The starting design is a 91-residue minibinder that lays two helices against the C-terminal domain of a TetR family transcriptional regulator from Streptomyces.

Target: MDSFAALHQWADSYIASQDMLRGGCTFGSLAAEVVKAEPSHRDAVADGFERWQALFRRGLSKMRERGELRPEADPAALAHLLTAAFQGGALLDQAAEDSTPLRDALYGALAYIESLAVEG

Starting design: GSESEKRAEKLFALLLILQRNMDKAIEYAKEVGEDELSPEEREKALKKAADELVEEMIEEAKEEGIDSELIEKAVGGLRSFMRVLLYFNVD

This is the structural model for those sequences.
């Protein structure tokens, strides 16, 4: 579950589904509207993003604990990377009407995480 | 208040509804993890839960008077969040 294979399967599931190309939305577009309408709600928006980041951070922390990632790997920083890659890639897919931007963003993030693998 | 204040209140309510349903999804994924299911059984259980939570979230949002265009954004958010739960353990 929490592994390099799981990360790739997760990334591939979005690309295969093409939800972003079929008018699907991510959390990010709603978050932007919430903050635009009332900036004082930014803390609630941050809490929403934390739900995503916590899942990634926990999974990456377990991978490091099992010796799959080097001790200097920072699960919190990698969780920020994955969340940004997904949300930003999904936005670019919608704008381009093409699944390549999300694929490139996610695979770029995964390549970096894999560079932190033990005995790469 | 004003039309813009009412929209801000509805957007905030929708955000809170979405986050509550993300939390329900996490709780369900923890319960599924305790059952020691096969990967295929886990996928089926979580996909069923996603459809049920989406239906519940839509009804909650309609009760708050939130229009369908905004609700669709929240549905997309919940479904994309559920995909993370398919591949990442919560326990």
């Amino acid at each position: 579950m929490d592994s390099f294979a799981a990360l790739h399967q997760w990334a591939d599931s979005y690309i295969a589904s093409q939800d972003m190309l079929r008018g699907g939305c991510t959390f990010g577009s709603l978050a932007a509207e919430v903050v635009k309408a009332e900036p004082s709600h930014r803390d609630a928006v941050a809490d929403g993003f934390e739900r995503w980041q916590a899942l990634f951070r926990r999974g990456l922390s377990k991978m490091r604990e099992r010796g799959e990632l080097r001790p200097e790997a920072d699960p919190a920083a990698l969780a920020h990377l994955l969340t940004a890659a997904f949300q930003g890639g999904a936005l670019l897919d919608q704008a381009a009407e093409d699944s390549t931007p999300l694929r490139d963003a996610l695979y770029g993030a995964l390549a970096y995480i894999e560079s932190l693998a033990v005995e790469g | 208040g004003s039309e813009s204040e009412k929209r801000a209140e509805k957007l905030f309510a929708l955000l809170l509804i979405l986050q509550r349903n993300m939390d329900k999804a996490i709780e369900y994924a923890k319960e599924v993890g305790e059952d020691e299911l096969s990967p295929e059984e886990r996928e089926k259980a979580l996909k069923k839960a996603a459809d049920e939570l989406v239906e519940e979230m839509i009804e909650e949002a309609k009760e708050e008077g939130i229009d369908s265009e905004l609700i669709e954004k929240a549905v997309g958010g919940l479904r994309s969040f559920m995909r993370v739960l398919l591949y990442f353990n919560v326990d």

Helix 1 rests its Leu11, Phe12, Leu15 and Leu18 on a patch that includes the target's Phe27, Val34 and Ala44. Helix 3 and the tail bring the binder's Phe81, Val84, Tyr87 and Phe88 against the surface around the target's Trp10, Trp52, Leu55 and Phe56. All structures and binding outcomes here are computed, with no experiment behind them.

## Round 1: Val84Thr

Predicted binding after Val84Thr is about the same. On helix 3, valine touches the target's Trp10, Trp52, Leu55 and Phe56. The similarly shaped threonine loses Trp52 but hydrogen bonds to Trp10, apparently an even trade. Valine stays.

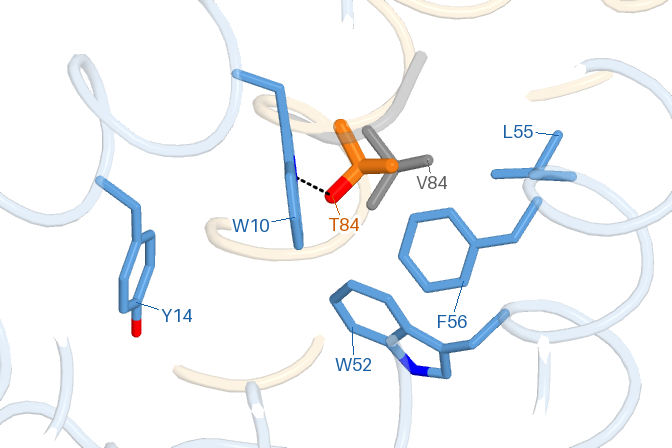
Val84Thr beside the target's Trp10, Trp52, Leu55 and Phe56, with the old side chain gray, the new one orange and target residues blue. Here and below, any dashes link polar atoms that lie close in one sampled model; the description keeps to bonds found in a majority of the models.

## Round 2: Ile66Val and Asp91Asn

With Ile66Val and Asp91Asn, the binder is expected to bind far less tightly, and both are dropped. Loop position 66 makes no lasting target contact either way. The terminal Asp91 hydrogen bonds through its backbone to the target's Arg58 and Lys62, whereas asparagine loses both. Removing negative charge near two basic residues may hurt, but so may a change to the binder's own packing at 66.

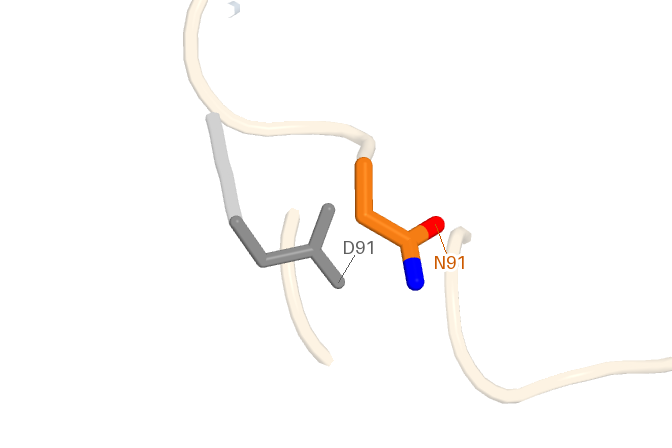
Asp91Asn, with the old binder laid onto the new pose and no target residue close enough to draw.

## Round 3: Gly77Ala and Ser80Glu

Together, Gly77Ala and Ser80Glu seem to enhance affinity in the model. Gly77 only grazes the target, while alanine puts a methyl against its Phe27. Glu80 keeps serine's contacts with the target's Tyr14, Trp52 and Phe86, and reaches further to hydrogen bond with Gln87 and the Phe27 backbone. Better filling or the new polar bonds could each be responsible. This pair on helix 3 enters the running best.

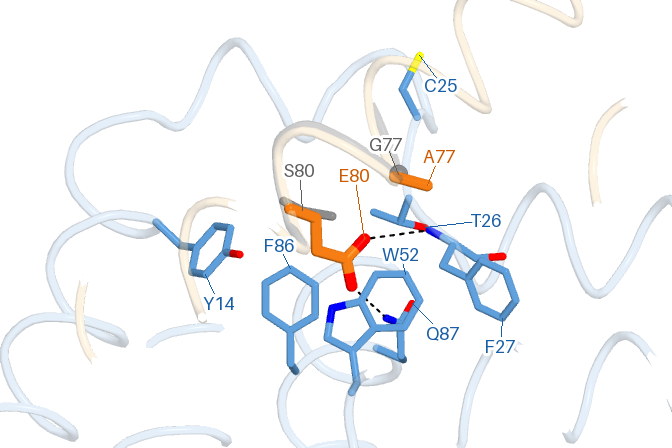
Ser80Glu and Gly77Ala among the target's Tyr14, Phe27, Trp52, Phe86 and Gln87.

## Round 4: Phe12Met

When Phe12Met is applied, modelled binding should remain essentially unchanged. Methionine covers the target's His41 and Ala44 just as phenylalanine does, so this helix 1 site appears not to need a ring. Phe12 is retained.

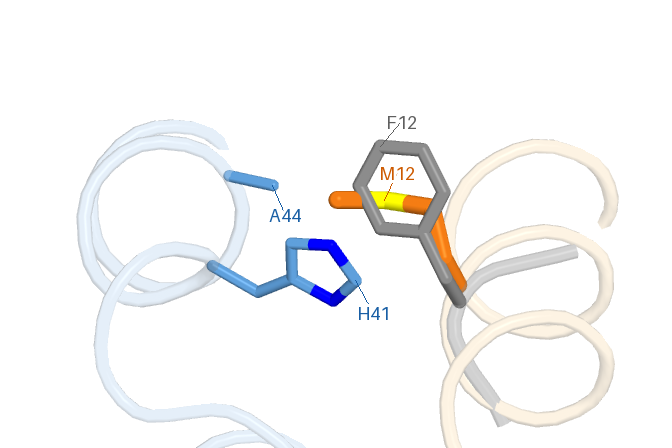
Phe12Met next to the target's His41 and Ala44.

## Round 5: Leu18Gln and Tyr87Met

With Leu18Gln and Tyr87Met, predicted binding deteriorates sharply relative to the running best. Leu18 leans on the target's Phe27, which the polar glutamine hardly reaches. Tyr87 spans the target's Ala6, Gln9 and Trp10, while methionine keeps only Trp10. Both helices give up packing, so I cannot assign the loss to one swap. Neither is kept.

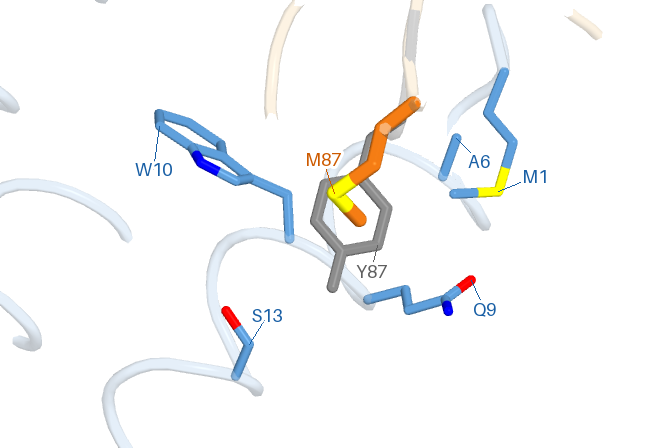
Tyr87Met near the target's Ala6, Gln9, Trp10 and Ser13.

## Round 6: Leu15Phe

For the Leu15Phe variant, the computed affinity declines. Leu15 sits on helix 1 among the target's Phe27, Val34, Ala44 and Val45. Phenylalanine adds Leu30 and Ala31, but the binder's Leu11 loses the target's Val34 and its Gln19 loses a bond to the Ala44 backbone. The ring may gain its contacts at its neighbours' expense. Leucine stays.

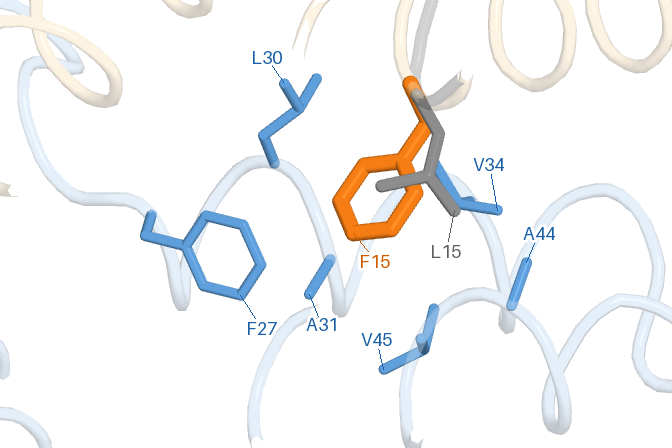
Leu15Phe among the target's Phe27, Leu30, Ala31, Val34, Ala44 and Val45.

## Round 7: Leu15Trp and Asn89Asp

Predicted binding after Leu15Trp and Asn89Asp is about the same. Tryptophan reaches the same residues as phenylalanine and unsettles the same neighbours, but also hydrogen bonds to the target's Ala44 backbone. In the tail, Asp89 gains a bond to the target's Met1 backbone while bringing like charge near Asp2. Gains and costs may cancel, and neither swap is adopted.

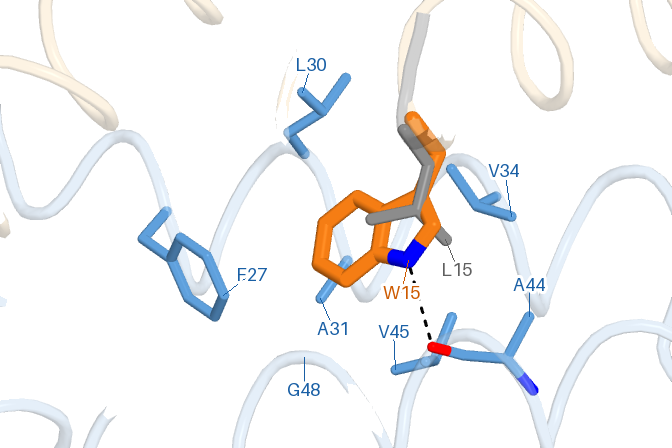
Leu15Trp with the target's Phe27, Val34, Ala44, Val45 and Gly48.

## Round 8: Arg83Gln

With Arg83Gln, the binder is expected to bind more tightly. Arg83 on helix 3 has lacked its original salt bridge to the target's Asp19 since round 3. Glutamine preserves the hydrogen bonds to the target's Ser13 and Ser17 and the contact with Tyr14, while the binder's Glu80 now bonds to Tyr14 through its side chain instead of its backbone. A shorter, neutral residue probably suits these uncharged partners better. This becomes the running best.

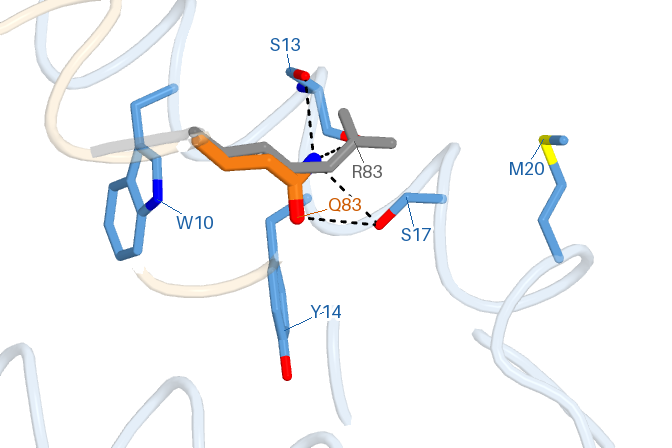
Arg83Gln beside the target's Ser13, Tyr14 and Ser17.

## Round 9: Lys73Met

Lys73Met seems to leave predicted affinity intact. In the running best, Lys73 on helix 3 lies along the target's Ser29, Leu30 and Glu33 without its earlier salt bridge. Methionine touches the same residues, suggesting that the aliphatic chain does the work. Lysine remains.

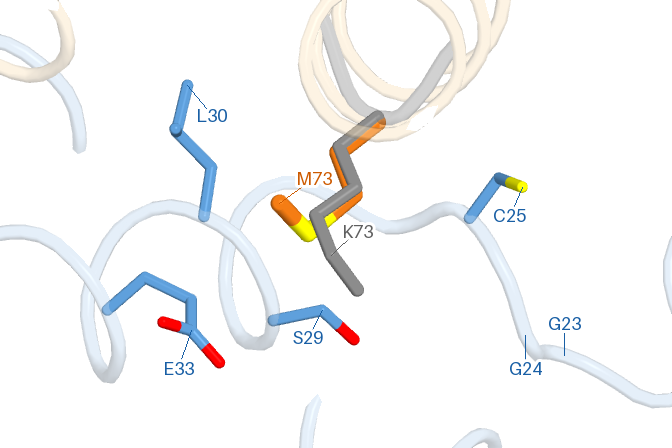
Lys73Met alongside the target's Ser29, Leu30 and Glu33.

## Round 10: Asn89Asp

When Asn89Asp is applied alone, modelled binding should hold about level. Asparagine touches the target's Met1 and hydrogen bonds to Asp2. Aspartate gives these up and leaves two negative charges close together. The contacts do not explain why this costs so little, though chain ends may be forgiving. Asn89 stays.

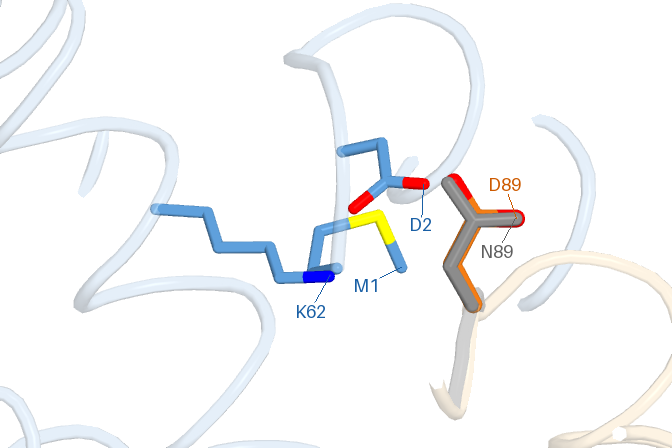
Asn89Asp with the target's Met1, Asp2 and Lys62.

## Round 11: Leu15Trp and Gly76Lys

With Leu15Trp and Gly76Lys, computed binding deteriorates against the running best. Tryptophan again adds contacts while separating the binder's Leu11 from the target's Val34. On helix 3, Gly76 only brushes the target's Cys25, and lysine lies against Thr26. Tryptophan was tolerated in round 7, which casts suspicion on lysine, but the background has changed too. Both are discarded.

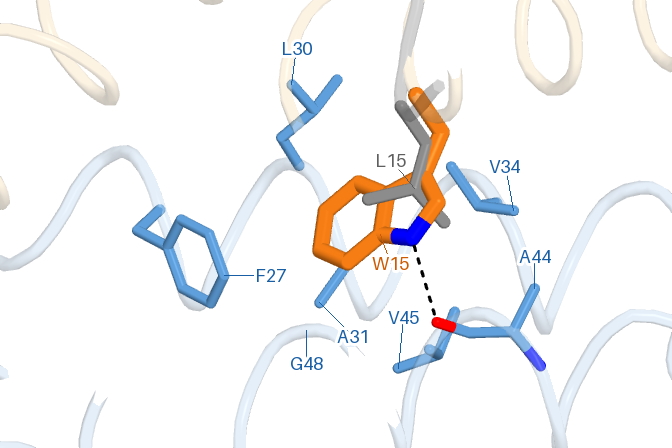
Leu15Trp among the target's Phe27, Leu30, Ala31, Val34, Ala44 and Val45.

## Round 12: Leu15Tyr

For the Leu15Tyr variant, predicted affinity declines. Tyrosine keeps leucine's partners and hydrogen bonds to the target's backbone at Ala44, Val45 and Gly48. However, the binder's Leu11 again loses Val34, and its Gln19 loses Gly48. The new bonds apparently cannot repay that disturbance and the burial of a hydroxyl, so leucine remains.

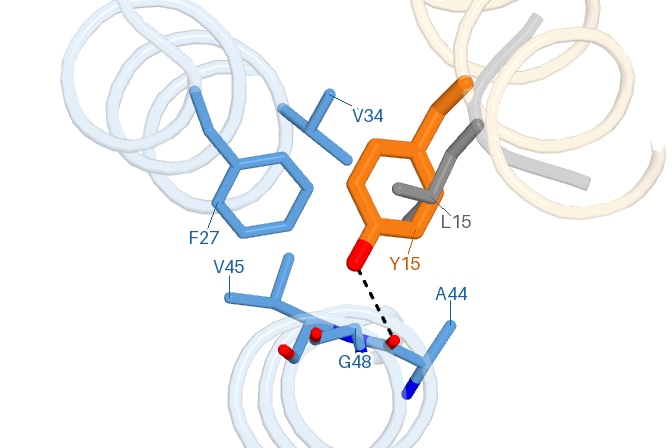
Leu15Tyr beside the target's Phe27, Val34, Ala44, Val45 and Gly48.

## Round 13: Gln19Leu

Modelled binding after Gln19Leu is much the same. Gln19 on helix 1 bonds to the target's Ala44 backbone and touches Gly48 and Arg51. Leucine cannot make that bond and settles against Asp47 and Arg51, so the bond looks dispensable. Glutamine is retained.

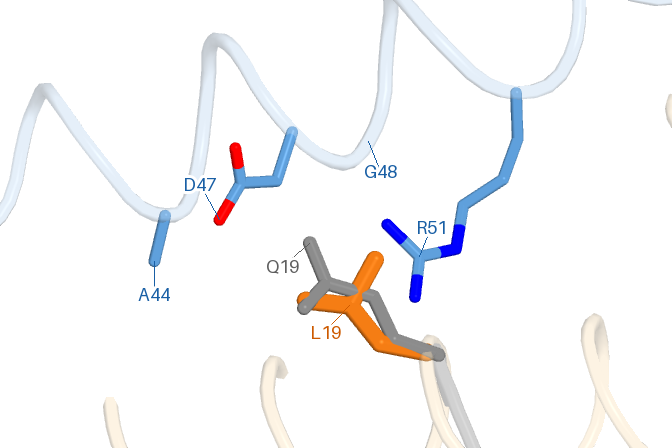
Gln19Leu near the target's Ala44, Asp47, Gly48 and Arg51.

## Round 14: Leu15Glu and Leu18Met

With Leu15Glu and Leu18Met, the binder is expected to bind much less tightly. Glu15 loses the target's Val34 and Val45 and puts a carboxylate in a hydrophobic site. Met18 keeps the target's Phe27 and adds Leu30. The charge is the likelier culprit, although the swaps are not tested separately. Neither goes forward.

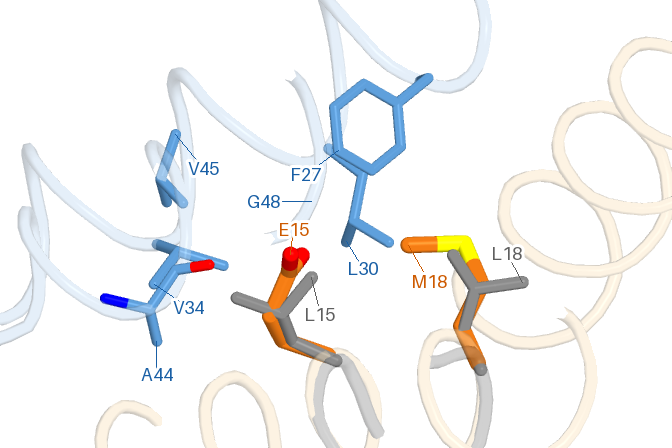
Leu15Glu and Leu18Met with the target's Phe27, Leu30, Val34, Ala44 and Val45.

## Round 15: Asn21Lys and Val84Thr

Asn21Lys with Val84Thr seems to leave computed affinity intact. Position 21 on helix 1 has no lasting target contact with either residue. Thr84 keeps valine's packing and hydrogen bonds to the target's Trp10 and Trp52. As in round 1, the bonds may merely offset the cost of burying a polar group. The running best is unchanged.

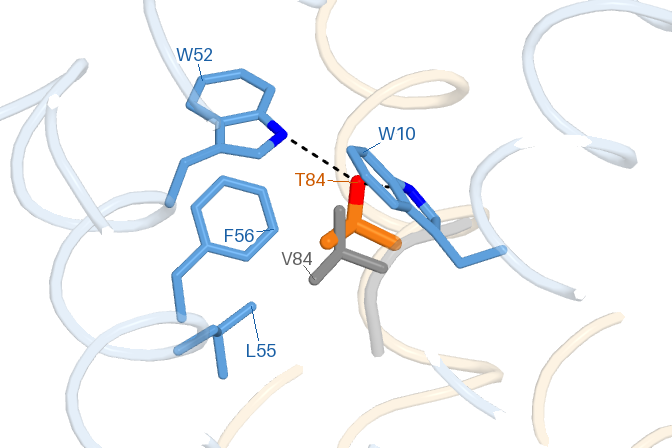
Val84Thr among the target's Trp10, Trp52, Leu55 and Phe56.

## Round 16: Phe12Leu

When Phe12Leu is applied, predicted binding should stay about where it is. Leucine holds the target's His41 but lets go of Ala44. Together with round 4, this suggests that a moderately sized hydrophobic residue suffices. Phe12 stays.

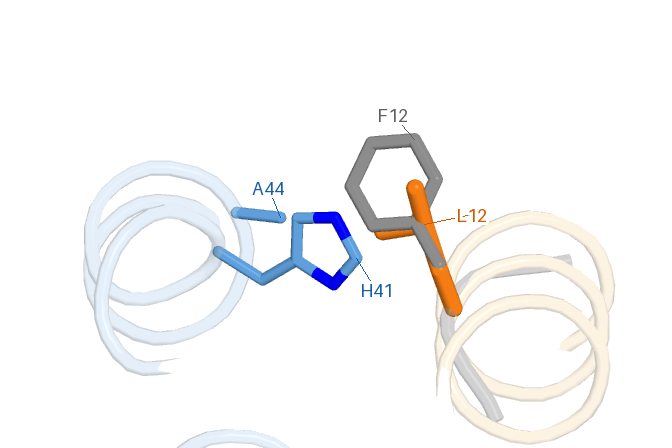
Phe12Leu beside the target's His41 and Ala44.

## Round 17: Leu15Phe and Ala77Ile

With Leu15Phe and Ala77Ile, predicted binding deteriorates. Phe15 again adds the target's Leu30 and Ala31, and Ile77 extends beyond Phe27 to Cys25, Thr26 and Leu30. Meanwhile, the binder's Lys73 loses the target's Leu30 and Glu33, perhaps through crowding. Phenylalanine was already unfavorable alone, so isoleucine's share is uncertain. Both are dropped.

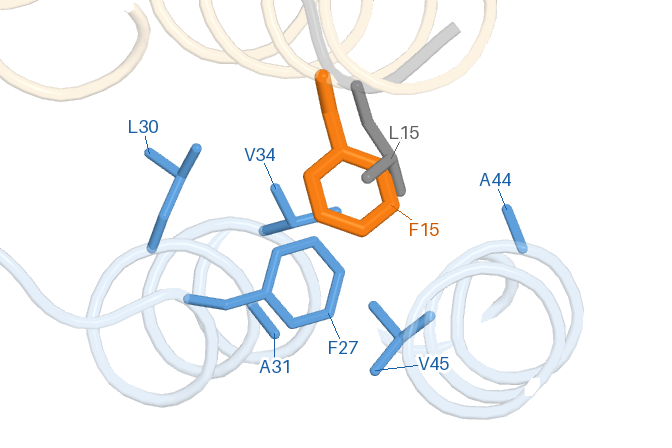
Leu15Phe surrounded by the target's Phe27, Leu30, Ala31, Val34, Ala44 and Val45.

## The overall best

The best design comes from round 8 and carries Gly77Ala, Ser80Glu and Arg83Gln, all on helix 3. It is predicted to bind better than the start, with a confidently modelled interface.

Final design: GSESEKRAEKLFALLLILQRNMDKAIEYAKEVGEDELSPEEREKALKKAADELVEEMIEEAKEEGIDSELIEKAVGALREFMQVLLYFNVD

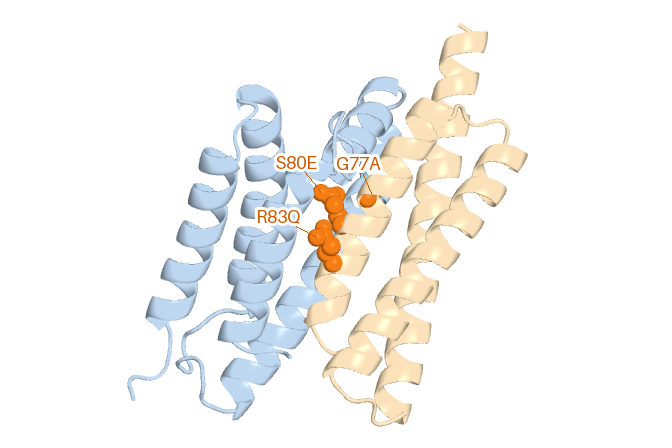
The whole final complex, with the target pale blue, the binder pale orange and side chains that differ from the start as orange spheres.

## What this target wants

The predictions favor a binder that covers two hydrophobic patches. On helix 1, Leu15 and Leu18 meet the patch around the target's Phe27, and nothing tried at 15 beats leucine. On helix 3 and the tail, the binder's Phe81, Val84, Tyr87 and Phe88 cover the region around the target's Trp10, Trp52 and Leu55, though 81 and 88 are never varied.

Along helix 3, the predictions favor a small Ala77 paired with Glu80, which hydrogen bonds to the target's Tyr14, Gln87 and Phe27 backbone, and a neutral Gln83 facing its Ser13 and Ser17. There is latitude for methionine or leucine at binder position 12, leucine at 19, methionine at 73, threonine at 84 and aspartate at 89.

They argue against phenylalanine or tyrosine at 15 and, less certainly because the swaps come in pairs, against negative charge at 15, polarity at 18, losing the ring at 87 or neutralizing Asp91. Extra contacts are a poor guide when the residue making them disturbs its neighbours.